# A nanobody against a DjlA N-terminal domain protein

Target sequence: MSSPMSRSVAGYHMLMILSAVDGRFNGKEDKIIRQFMEENLGQLPDLESEMDIISAMKSEDYALHFNTAMNDFYMDSTLDQRNHFLDMATRLVAADKQISKRENLFLNELYNAWEYEREI

Starting nanobody (VHH) sequence: QVQLVESGGGLVRTGGSLRLSCAASGSISRLIIFKWYRQAPGLQREWIATIIFGGLIDYASSVEGRFTGSRENEETVYLYLNNLEPEDTAVYYCEVFVLREDENYWGQGTQVTVSS

In silico complex, binder last:
């Protein structure tokens, strides 16, 4: 069983996957993600090393890795930290003019897993 | 079916203020992202503000400091337009994205006219 990711690494991996879901990675989004990491997670991981991991990952493996990171983040975070992350993940996704199907699916999985929201 | 009701537009003088509202009803979920846009005659639609579930608001630089968004509840948002200038004359639109539906909805728009 591999060692779980820290909250900051797991958060970074999830944001990177959300920004790169169609196999595209974009340097403009990297700046936004780095700002979030500096402001909201406290301890910065080695971002270059973690970016290499995500960049080398096949897009078909994103779903499994996202779920792993989601669980690892949960086990290393408070409710306030999770709610703040949800806000930031939502901001990242909403910053695009068009929200992709995969972005929508991943964001929904996150809200479901962390039992954030109420149904109408 | 989500229905959007935009209101609050009108004619005001330069320096005046208006409050626009956007109410979304009929959604299966409260996870609703609101965006405000405007479109002046002959110009492309311009993004103005995004209001997410938690109440965080991002603004376009062109209106930051003069326009203020707020979220009254999961289904209703406001946009306060202050210190209006003739260049703010446009049809203002509300867009919602409902996360659980993976669907966008647009309002019909509300006209804001700022006279000299």
């Amino acid at each position: 069983m591999s060692s779980p990711m820290s909250r900051s690494v797991a958060g970074y991996h999830m944001l990177m996957i959300l920004s790169a879901v169609d196999g595209r990675f974009n340097g403009k989004e990297d700046k936004i993600i780095r700002q979030f990491m500096e402001e909201n997670l406290g301890q910065l991981p080695d971002l270059e090393s973690e970016m290499d991991i995500i960049s080398a990952m096949k897009s078909e493996d994103y779903a499994l890795h996202f779920n792993t990171a989601m669980n690892d983040f949960y086990m290393d975070s408070t409710l306030d930290q999770r709610n703040h992350f949800l806000d930031m993940a939502t901001r990242l996704v909403a910053a695009d003019k068009q929200i992709s199907k995969r972005e929508n699916l991943f964001l929904n999985e996150l809200y479901n897993a962390w039992e954030y929201e109420r149904e109408i | 079916q989500v229905q959007l009701v935009e209101s609050g537009g009108g004619l005001v003088r330069t320096g005046g203020s208006l409050r626009l509202s956007c109410a979304a009803s009929g959604s299966i979920s409260r996870l609703i992202i609101f965006k405000w846009y405007r479109q002046a005659p002959g110009l492309q639609r311009e993004w103005i503000a995004t209001i997410i579930f938690g109440g965080l608001i991002d603004y376009a630089s062109s209106v930051e400091g003069r326009f203020t968004g707020s979220r009254e509840n999961e289904e209703t948002v406001y946009l306060y337009l202050n210190n209006l200038e003739p260049e703010d004359t446009a049809v203002y639109y509300c867009e919602v994205f409902v996360l659980r539906e993976d669907e966008n909805y647009w309002g019909q728009g509300t006209q804001v006219t700022v006279s000299s």

The target was a co-chaperone DjlA N-terminal domain-containing protein from unclassified Bacteroidota, possibly a single domain of it. Its site comprised a helical stretch bearing D87, T90, R91 and A94, a loop from A95 to I99, and a second helical region including N104, L107, N108, Y111 and Y116. Numbering runs sequentially along each chain and follows no antibody scheme.

All structures and binding outcomes here were computed predictions, and none was measured experimentally. Each trial mutated the current lead, the best design up to that point, and was compared with it.

## CDR1, CDR3 and the surface around target Y111

In trial 1, the binder mutation L31->V ranked far worse than the starting design. Leucine in CDR1 had rested against the target's aromatic Y111 and Y116, whereas the valine variant could not be placed reliably. A shorter side chain that branches next to the backbone may have failed to reach both rings.

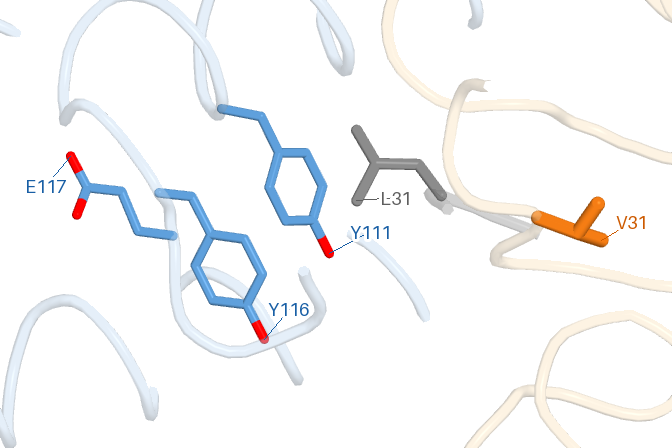
Binder L31->V beside target Y111, Y116 and E117, with the old side chain in gray, the new in orange and the target's residues in blue. These views use one predicted model apiece and draw its polar contacts as dashes; the description keeps to bonds found in a majority of the models.

Trial 2, L99->T in CDR3, was predicted to be neutral and was not kept. Threonine gave up leucine's packing against target L107, N108 and Y111 but retained the backbone hydrogen bonds to target N104 and N108. Those bonds, with a new one from binder D102 to target N104, may have cushioned the loss.

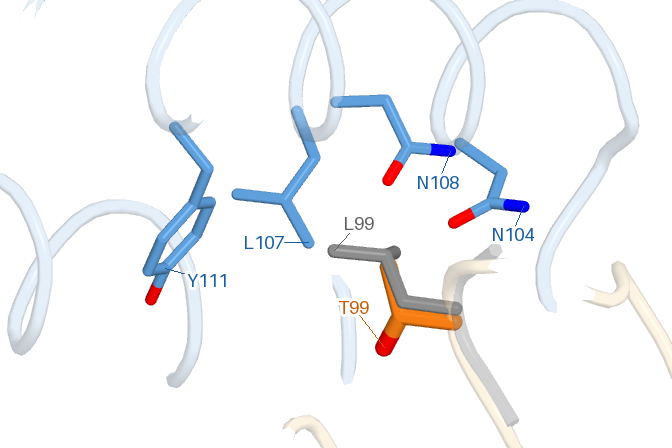
Binder L99->T with target N104, L107, N108 and Y111.

Trial 3 combined S27->G, L56->N, F97->L and D102->H, and was far inferior by the score. Binder L56 had touched target D87 and R91, F97 had covered target I99 and N104, and D102 had also met that asparagine; S27 had no stable partner. The variant had no dependable binding geometry, and no single mutation could be blamed.

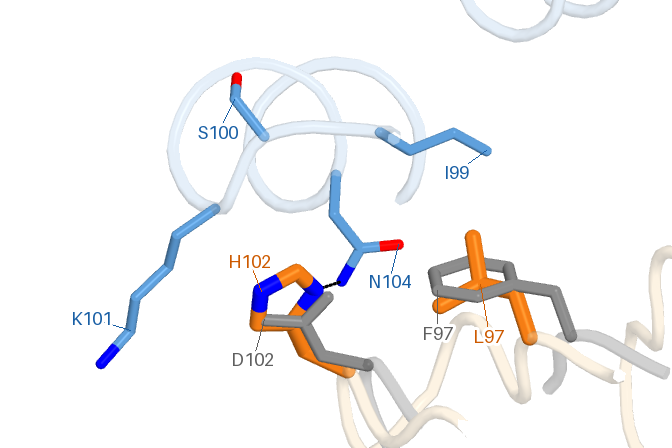
Binder D102->H and F97->L near target I99, S100, K101 and N104.

In trial 4, I28->Y, I33->V, I52->W and R100->G were together predicted to diminish binding greatly. Binder I33 and I52 had lain along the target helix at D87, T90 and A94, while R100 had made polar contacts with target N108, N112 and E119. Resizing both isoleucines while removing the arginine side chain plausibly disturbed both regions, though the new complex was too uncertain to interpret.

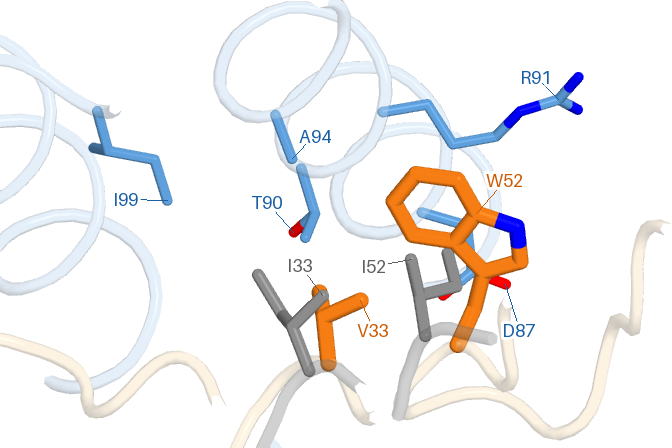
Binder I52->W and I33->V with target D87, T90, R91 and A94.

Trial 5 made R100->H alone, and it ranked far worse. Arginine's hydrogen bonds to target N108 and N112 and its salt bridge to E119 gave way to a backbone hydrogen bond to target N104. Neighbouring binder L99 also lost its backbone bond to target N108, suggesting that the shorter, stiffer histidine altered how CDR3 sat.

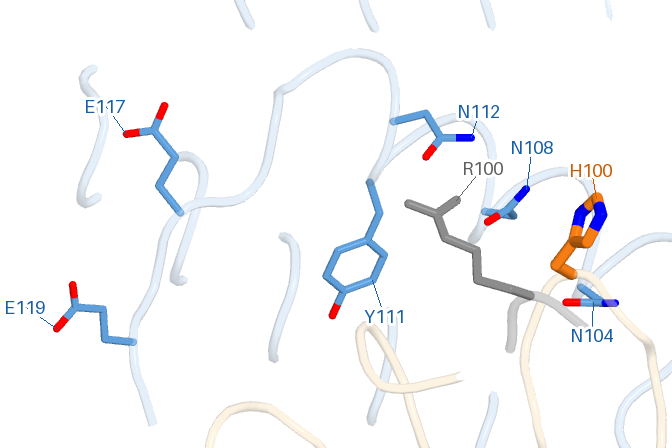
Binder R100->H among target N104, N108, N112 and E119.

## CDR2 and the helix bearing target D87

Trial 6, G54->A, was expected to hurt, so the starting design remained the current lead. Glycine had only grazed target D87, and alanine found no lasting contact. Binder I52 lost its packing on target D87, and F53 its packing on target Y111. Although other contacts appeared, the methyl group may have nudged CDR2 without contributing anything itself.

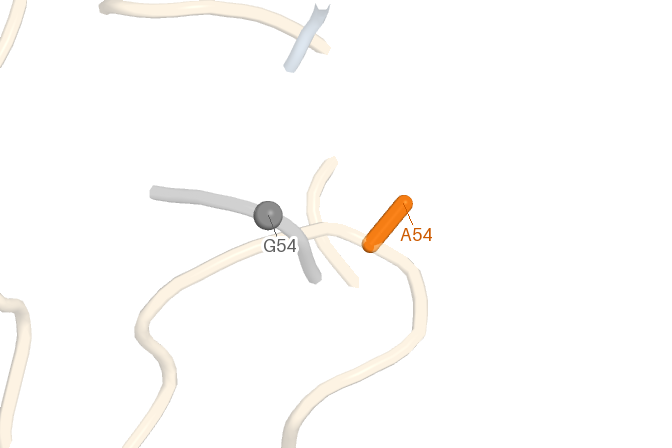
Binder G54->A, with the old binder laid onto the new pose.

Trial 7, G54->S, ranked better and became the current lead. Serine formed a hydrogen bond with target D87. A hydroxyl is a natural donor to a carboxylate, and the contrast with alanine suggested that this polar group, rather than added volume, supplied the benefit.

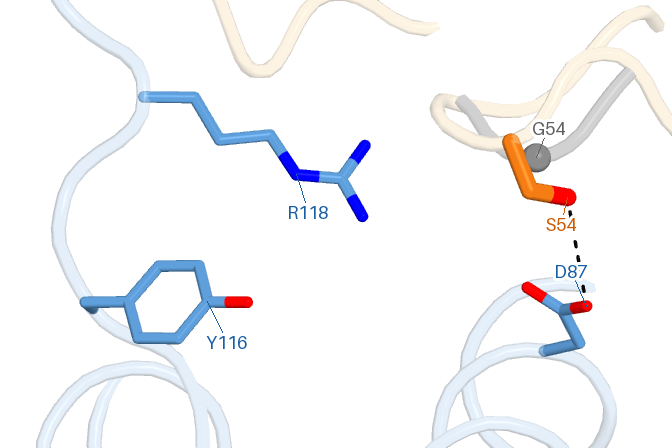
Binder G54->S with target D87, Y116 and R118.

Trial 8 brought together F53->P, L56->V, L99->I and R100->K, and was predicted to boost binding. All four mutations were carried forward. In CDR2, phenylalanine's packing on target T90 and Y111 and leucine's on D87 dwindled to light touches. In CDR3, isoleucine preserved the packing on target L107, N108 and Y111, with its backbone now bonded to target N104 instead of N108. Lysine lay against target E117 in place of arginine's bonds to N108 and N112.

Elsewhere, binder S29 gained a hydrogen bond to target E117, L31 packed against the same glutamate, and Y37 bonded to target Q98. The gain may have come from better seating of the whole binding face, and it could not be assigned to any one mutation.

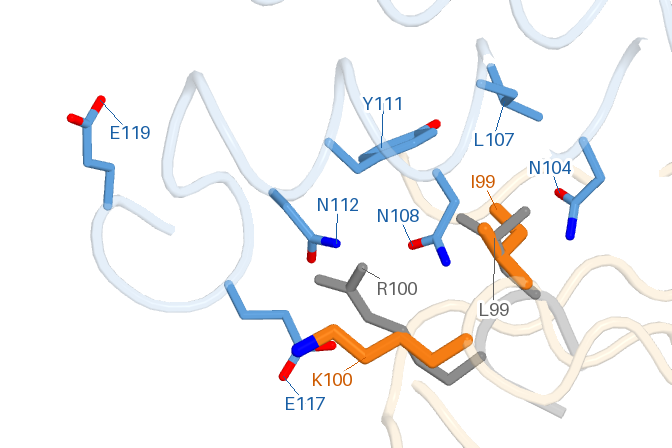
Binder L99->I and R100->K with target N104, L107, N108, Y111, N112 and E117.

## The centre of the site, around target A94 and Q98

Trial 9, comprising I33->Y, I52->S, P53->A and S54->Q, ranked far worse than the current lead. The isoleucines had covered the target helix around T90, P53 had brushed it, and S54 had bonded to target D87. No trustworthy arrangement emerged for the variant. Crowding at binder position 33 and lost nonpolar surface at 52 were both possible causes.

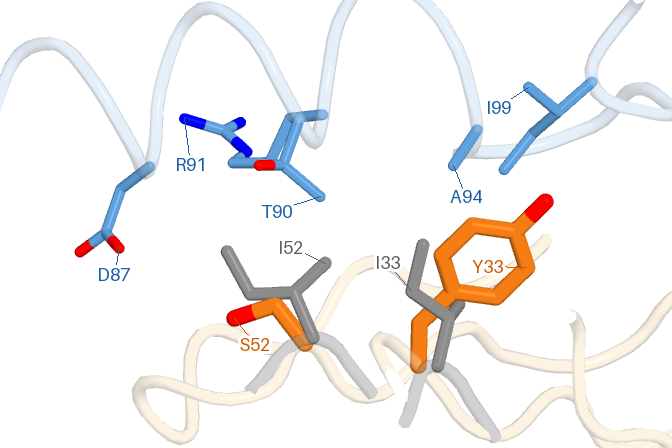
Binder I33->Y and I52->S laid onto the earlier design's pose, by target D87, T90, R91 and A94.

In trial 10, I33->K alone was predicted to be strongly deleterious. Isoleucine had fitted against target T90 and A94, and with lysine the binder's position became uncertain. The methyl groups of this patch offer little to compensate a charge removed from water, which probably made it a poor home for lysine.

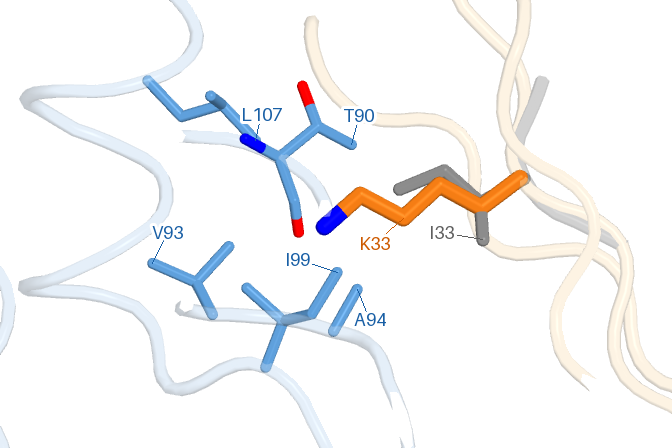
Binder I33->K laid onto the earlier design's pose, by target T90, V93, A94, I99 and L107.

Trial 11 mutated the binder's own asparagine, N104->S, and ranked about level, leaving the current lead in place. Both side chains merely skimmed target Q98, so there was apparently little to gain or lose.

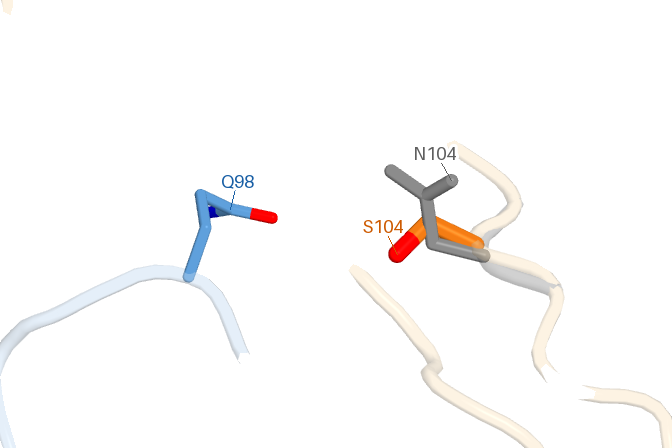
Binder N104->S beside target Q98.

In trial 12, the binder mutations L31->I, I33->V, P53->Y and N104->Q were far inferior by the score. Position 31 lost its contacts with target Y111, Y116 and E117, and V33 held target A94 but no longer T90. Y53 packed against target Y111, while Q104 remained peripheral. The binder shifted and lost hydrogen bonds to target E117, Q98 and the A95 backbone. The loss at position 31 echoed trial 1, although its share was not isolated.

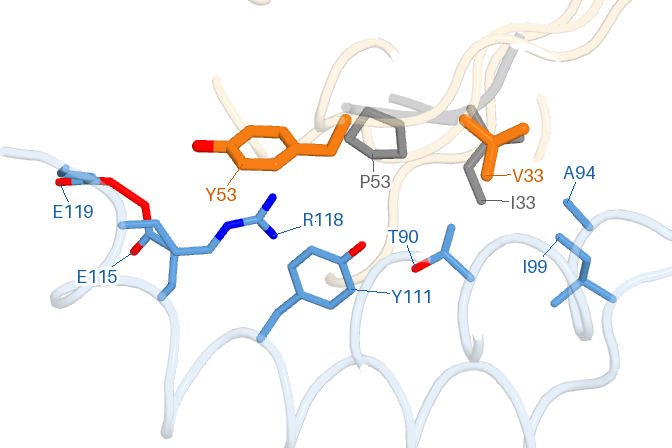
Binder P53->Y and I33->V with target T90, A94, I99 and Y111.

Trial 13 introduced S29->P, T50->I, I52->Y and F97->Y, which were expected to hurt severely. The first two removed hydroxyl groups, and the hydrogen bonds to target E117 and the A95 backbone disappeared. Y52 kept contact with target T90 and R91 but not D87, while Y97 stayed on target I99 and bonded to target N104. Binder I33 and K35 lost their packing and hydrogen bond, respectively, at target A94, so gains elsewhere seemingly failed to offset a loosened centre.

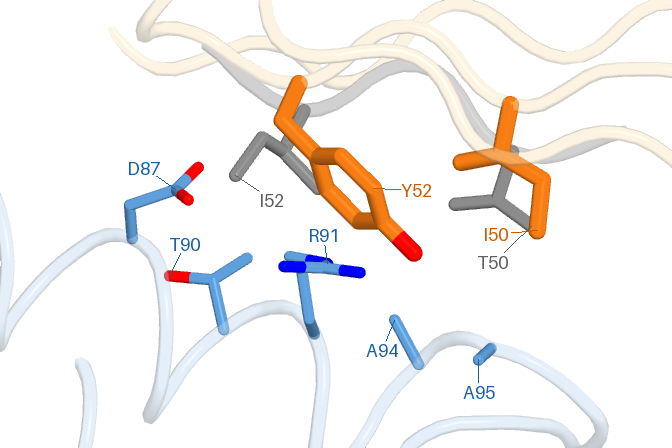
Binder I52->Y and T50->I with target D87, T90, R91, A94 and A95.

With R30->K, I33->Q, E95->Y and F97->Y, trial 14 ranked far worse. Binder position 30 had little contact to lose, but glutamine at 33 only brushed the target's T90 and A94, where isoleucine had packed. Y95 exchanged glutamate's hydrogen bond to target Q98 for contacts with target I99 and N104, and Y97 bonded to that asparagine's backbone. The binder moved on the site, perhaps because a polar residue now faced the nonpolar patch while bulkier ones met the loop.

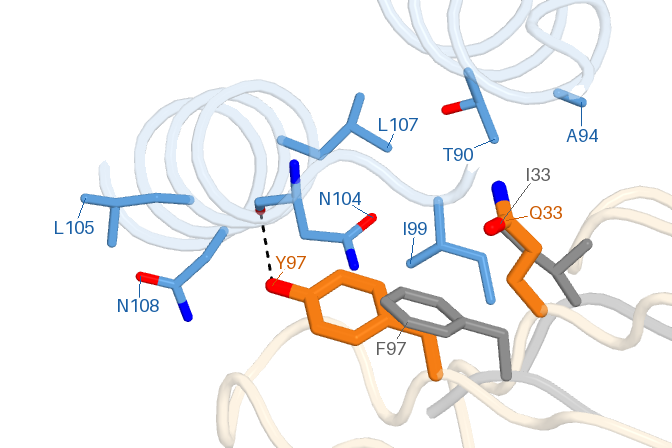
Binder F97->Y and I33->Q with target T90, A94, I99, N104 and L107.

## The flanks, near target E117, R91 and K101

Trial 15, K100->Q, was predicted to be neutral and was not adopted. Glutamine left target E117 and lightly touched N108 and N112, and binder S29 and L31 also lost their E117 contacts. In this background, neither the positive charge at position 100 nor those contacts appeared essential.

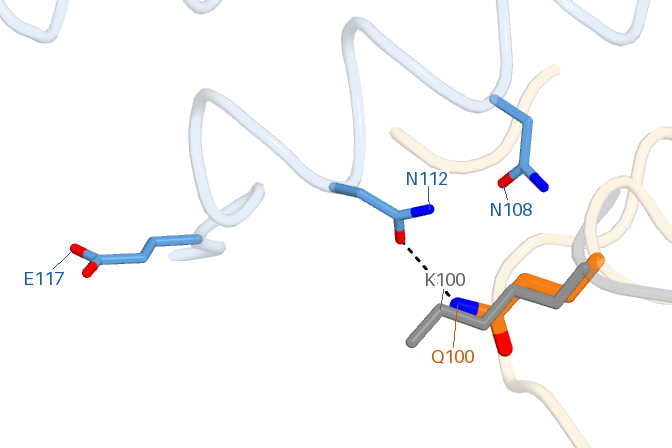
Binder K100->Q with target N108, N112 and E117.

In trial 16, I28->T left the ranking essentially unchanged, and the current lead stood. Neither residue made a persistent contact with the target, consistent with a tolerant position outside the interface.

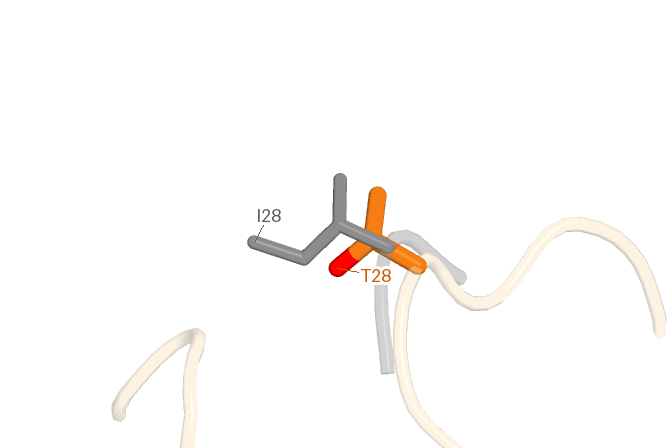
Binder I28->T in close-up.

Trial 17 joined L31->V, I52->D, D58->Q and I99->Q in the binder, and was predicted to diminish binding sharply. The variant gave no reliable complex to inspect. The mutations shortened the side chain facing target Y111 and Y116, put a carboxylate where I52 had touched acidic target D87, removed the charge paired with target R91, and made the partner of target L107 polar. Any might have contributed, and L31->V alone had been very damaging in the starting design.

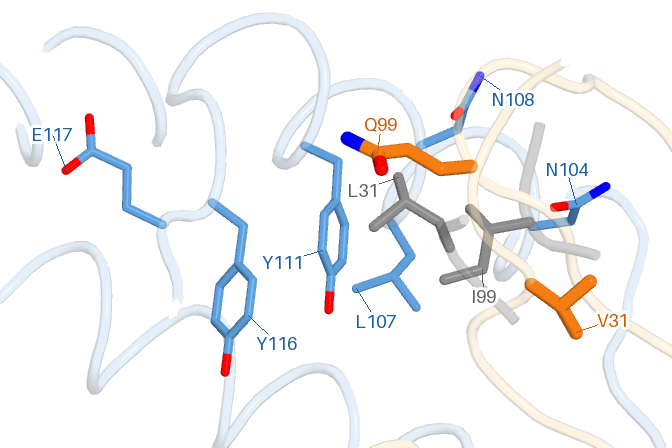
Binder I99->Q and L31->V with target L107, N108, Y111 and Y116.

Trial 18, with L31->K, S54->N, Y59->W and D102->Y, ranked worse. Lysine retained only target Y111 among leucine's partners. N54 preserved the hydrogen bond to target D87, and the backbone of W59 bonded to target K28. Y102 traded aspartate's salt bridge with target K101 for packing and bonds to the backbone of target I99 and K101. These additions may have been outweighed by the losses, which included binder I33's packing on target A94.

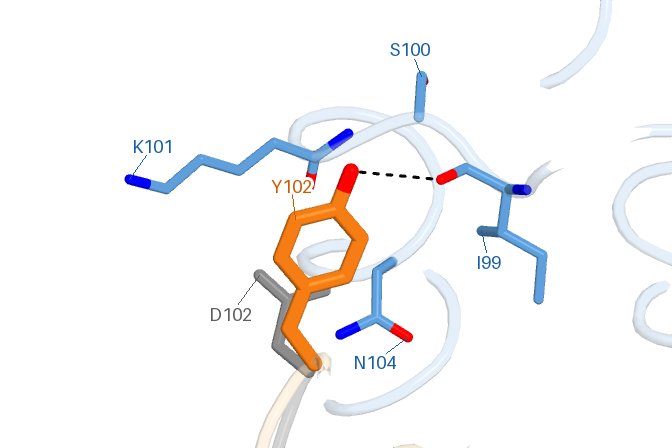
Binder D102->Y with target I99, S100, K101 and N104.

## The interface as a whole

The best design came from trial 8 and carried F53->P, G54->S, L56->V, L99->I and R100->K. It ranked far better than the start, and its interface was predicted with confidence.

Final nanobody sequence: QVQLVESGGGLVRTGGSLRLSCAASGSISRLIIFKWYRQAPGLQREWIATIIPSGVIDYASSVEGRFTGSRENEETVYLYLNNLEPEDTAVYYCEVFVIKEDENYWGQGTQVTVSS

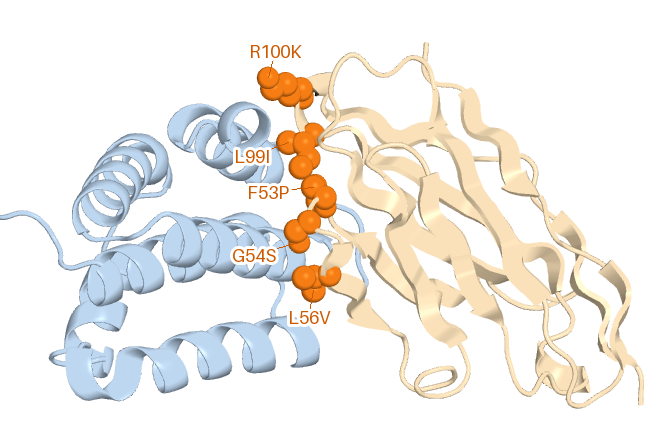
The whole final complex, with the target in pale blue, the binder in pale orange and the side chains that differ from the start as orange spheres.

The predictions favored aliphatic side chains on the target's helices. Single mutations supported binder L31 against target Y111 and Y116, and I33 against target T90 and A94. Binder I52 along the T90 helix and F97 over target I99 extended this packing, although they were only mutated in groups. Binder position 99 packed on target L107 and Y111 as leucine or isoleucine, yet tolerated threonine, which kept its backbone hydrogen bonds.

Around this core, the predictions favored matched polar partners, most clearly a small hydrogen bond donor at binder position 54 facing target D87. The best design also paired binder D58 and D102 with target R91 and K101, bonded K35, W47 and T50 to the target backbone between A94 and K97, and bonded Y37 and E95 to target Q98, though none of these was tested alone. Binder positions 28 and 104 tolerated small polar replacements, and position 100 did about as well with glutamine as with lysine.

By the same predictions, the binder substitutions to avoid were valine at 31, lysine at 33, alanine at 54 and histidine at 100, along with combinations that put bulky aromatic or polar residues in place of the isoleucines at 33 and 52.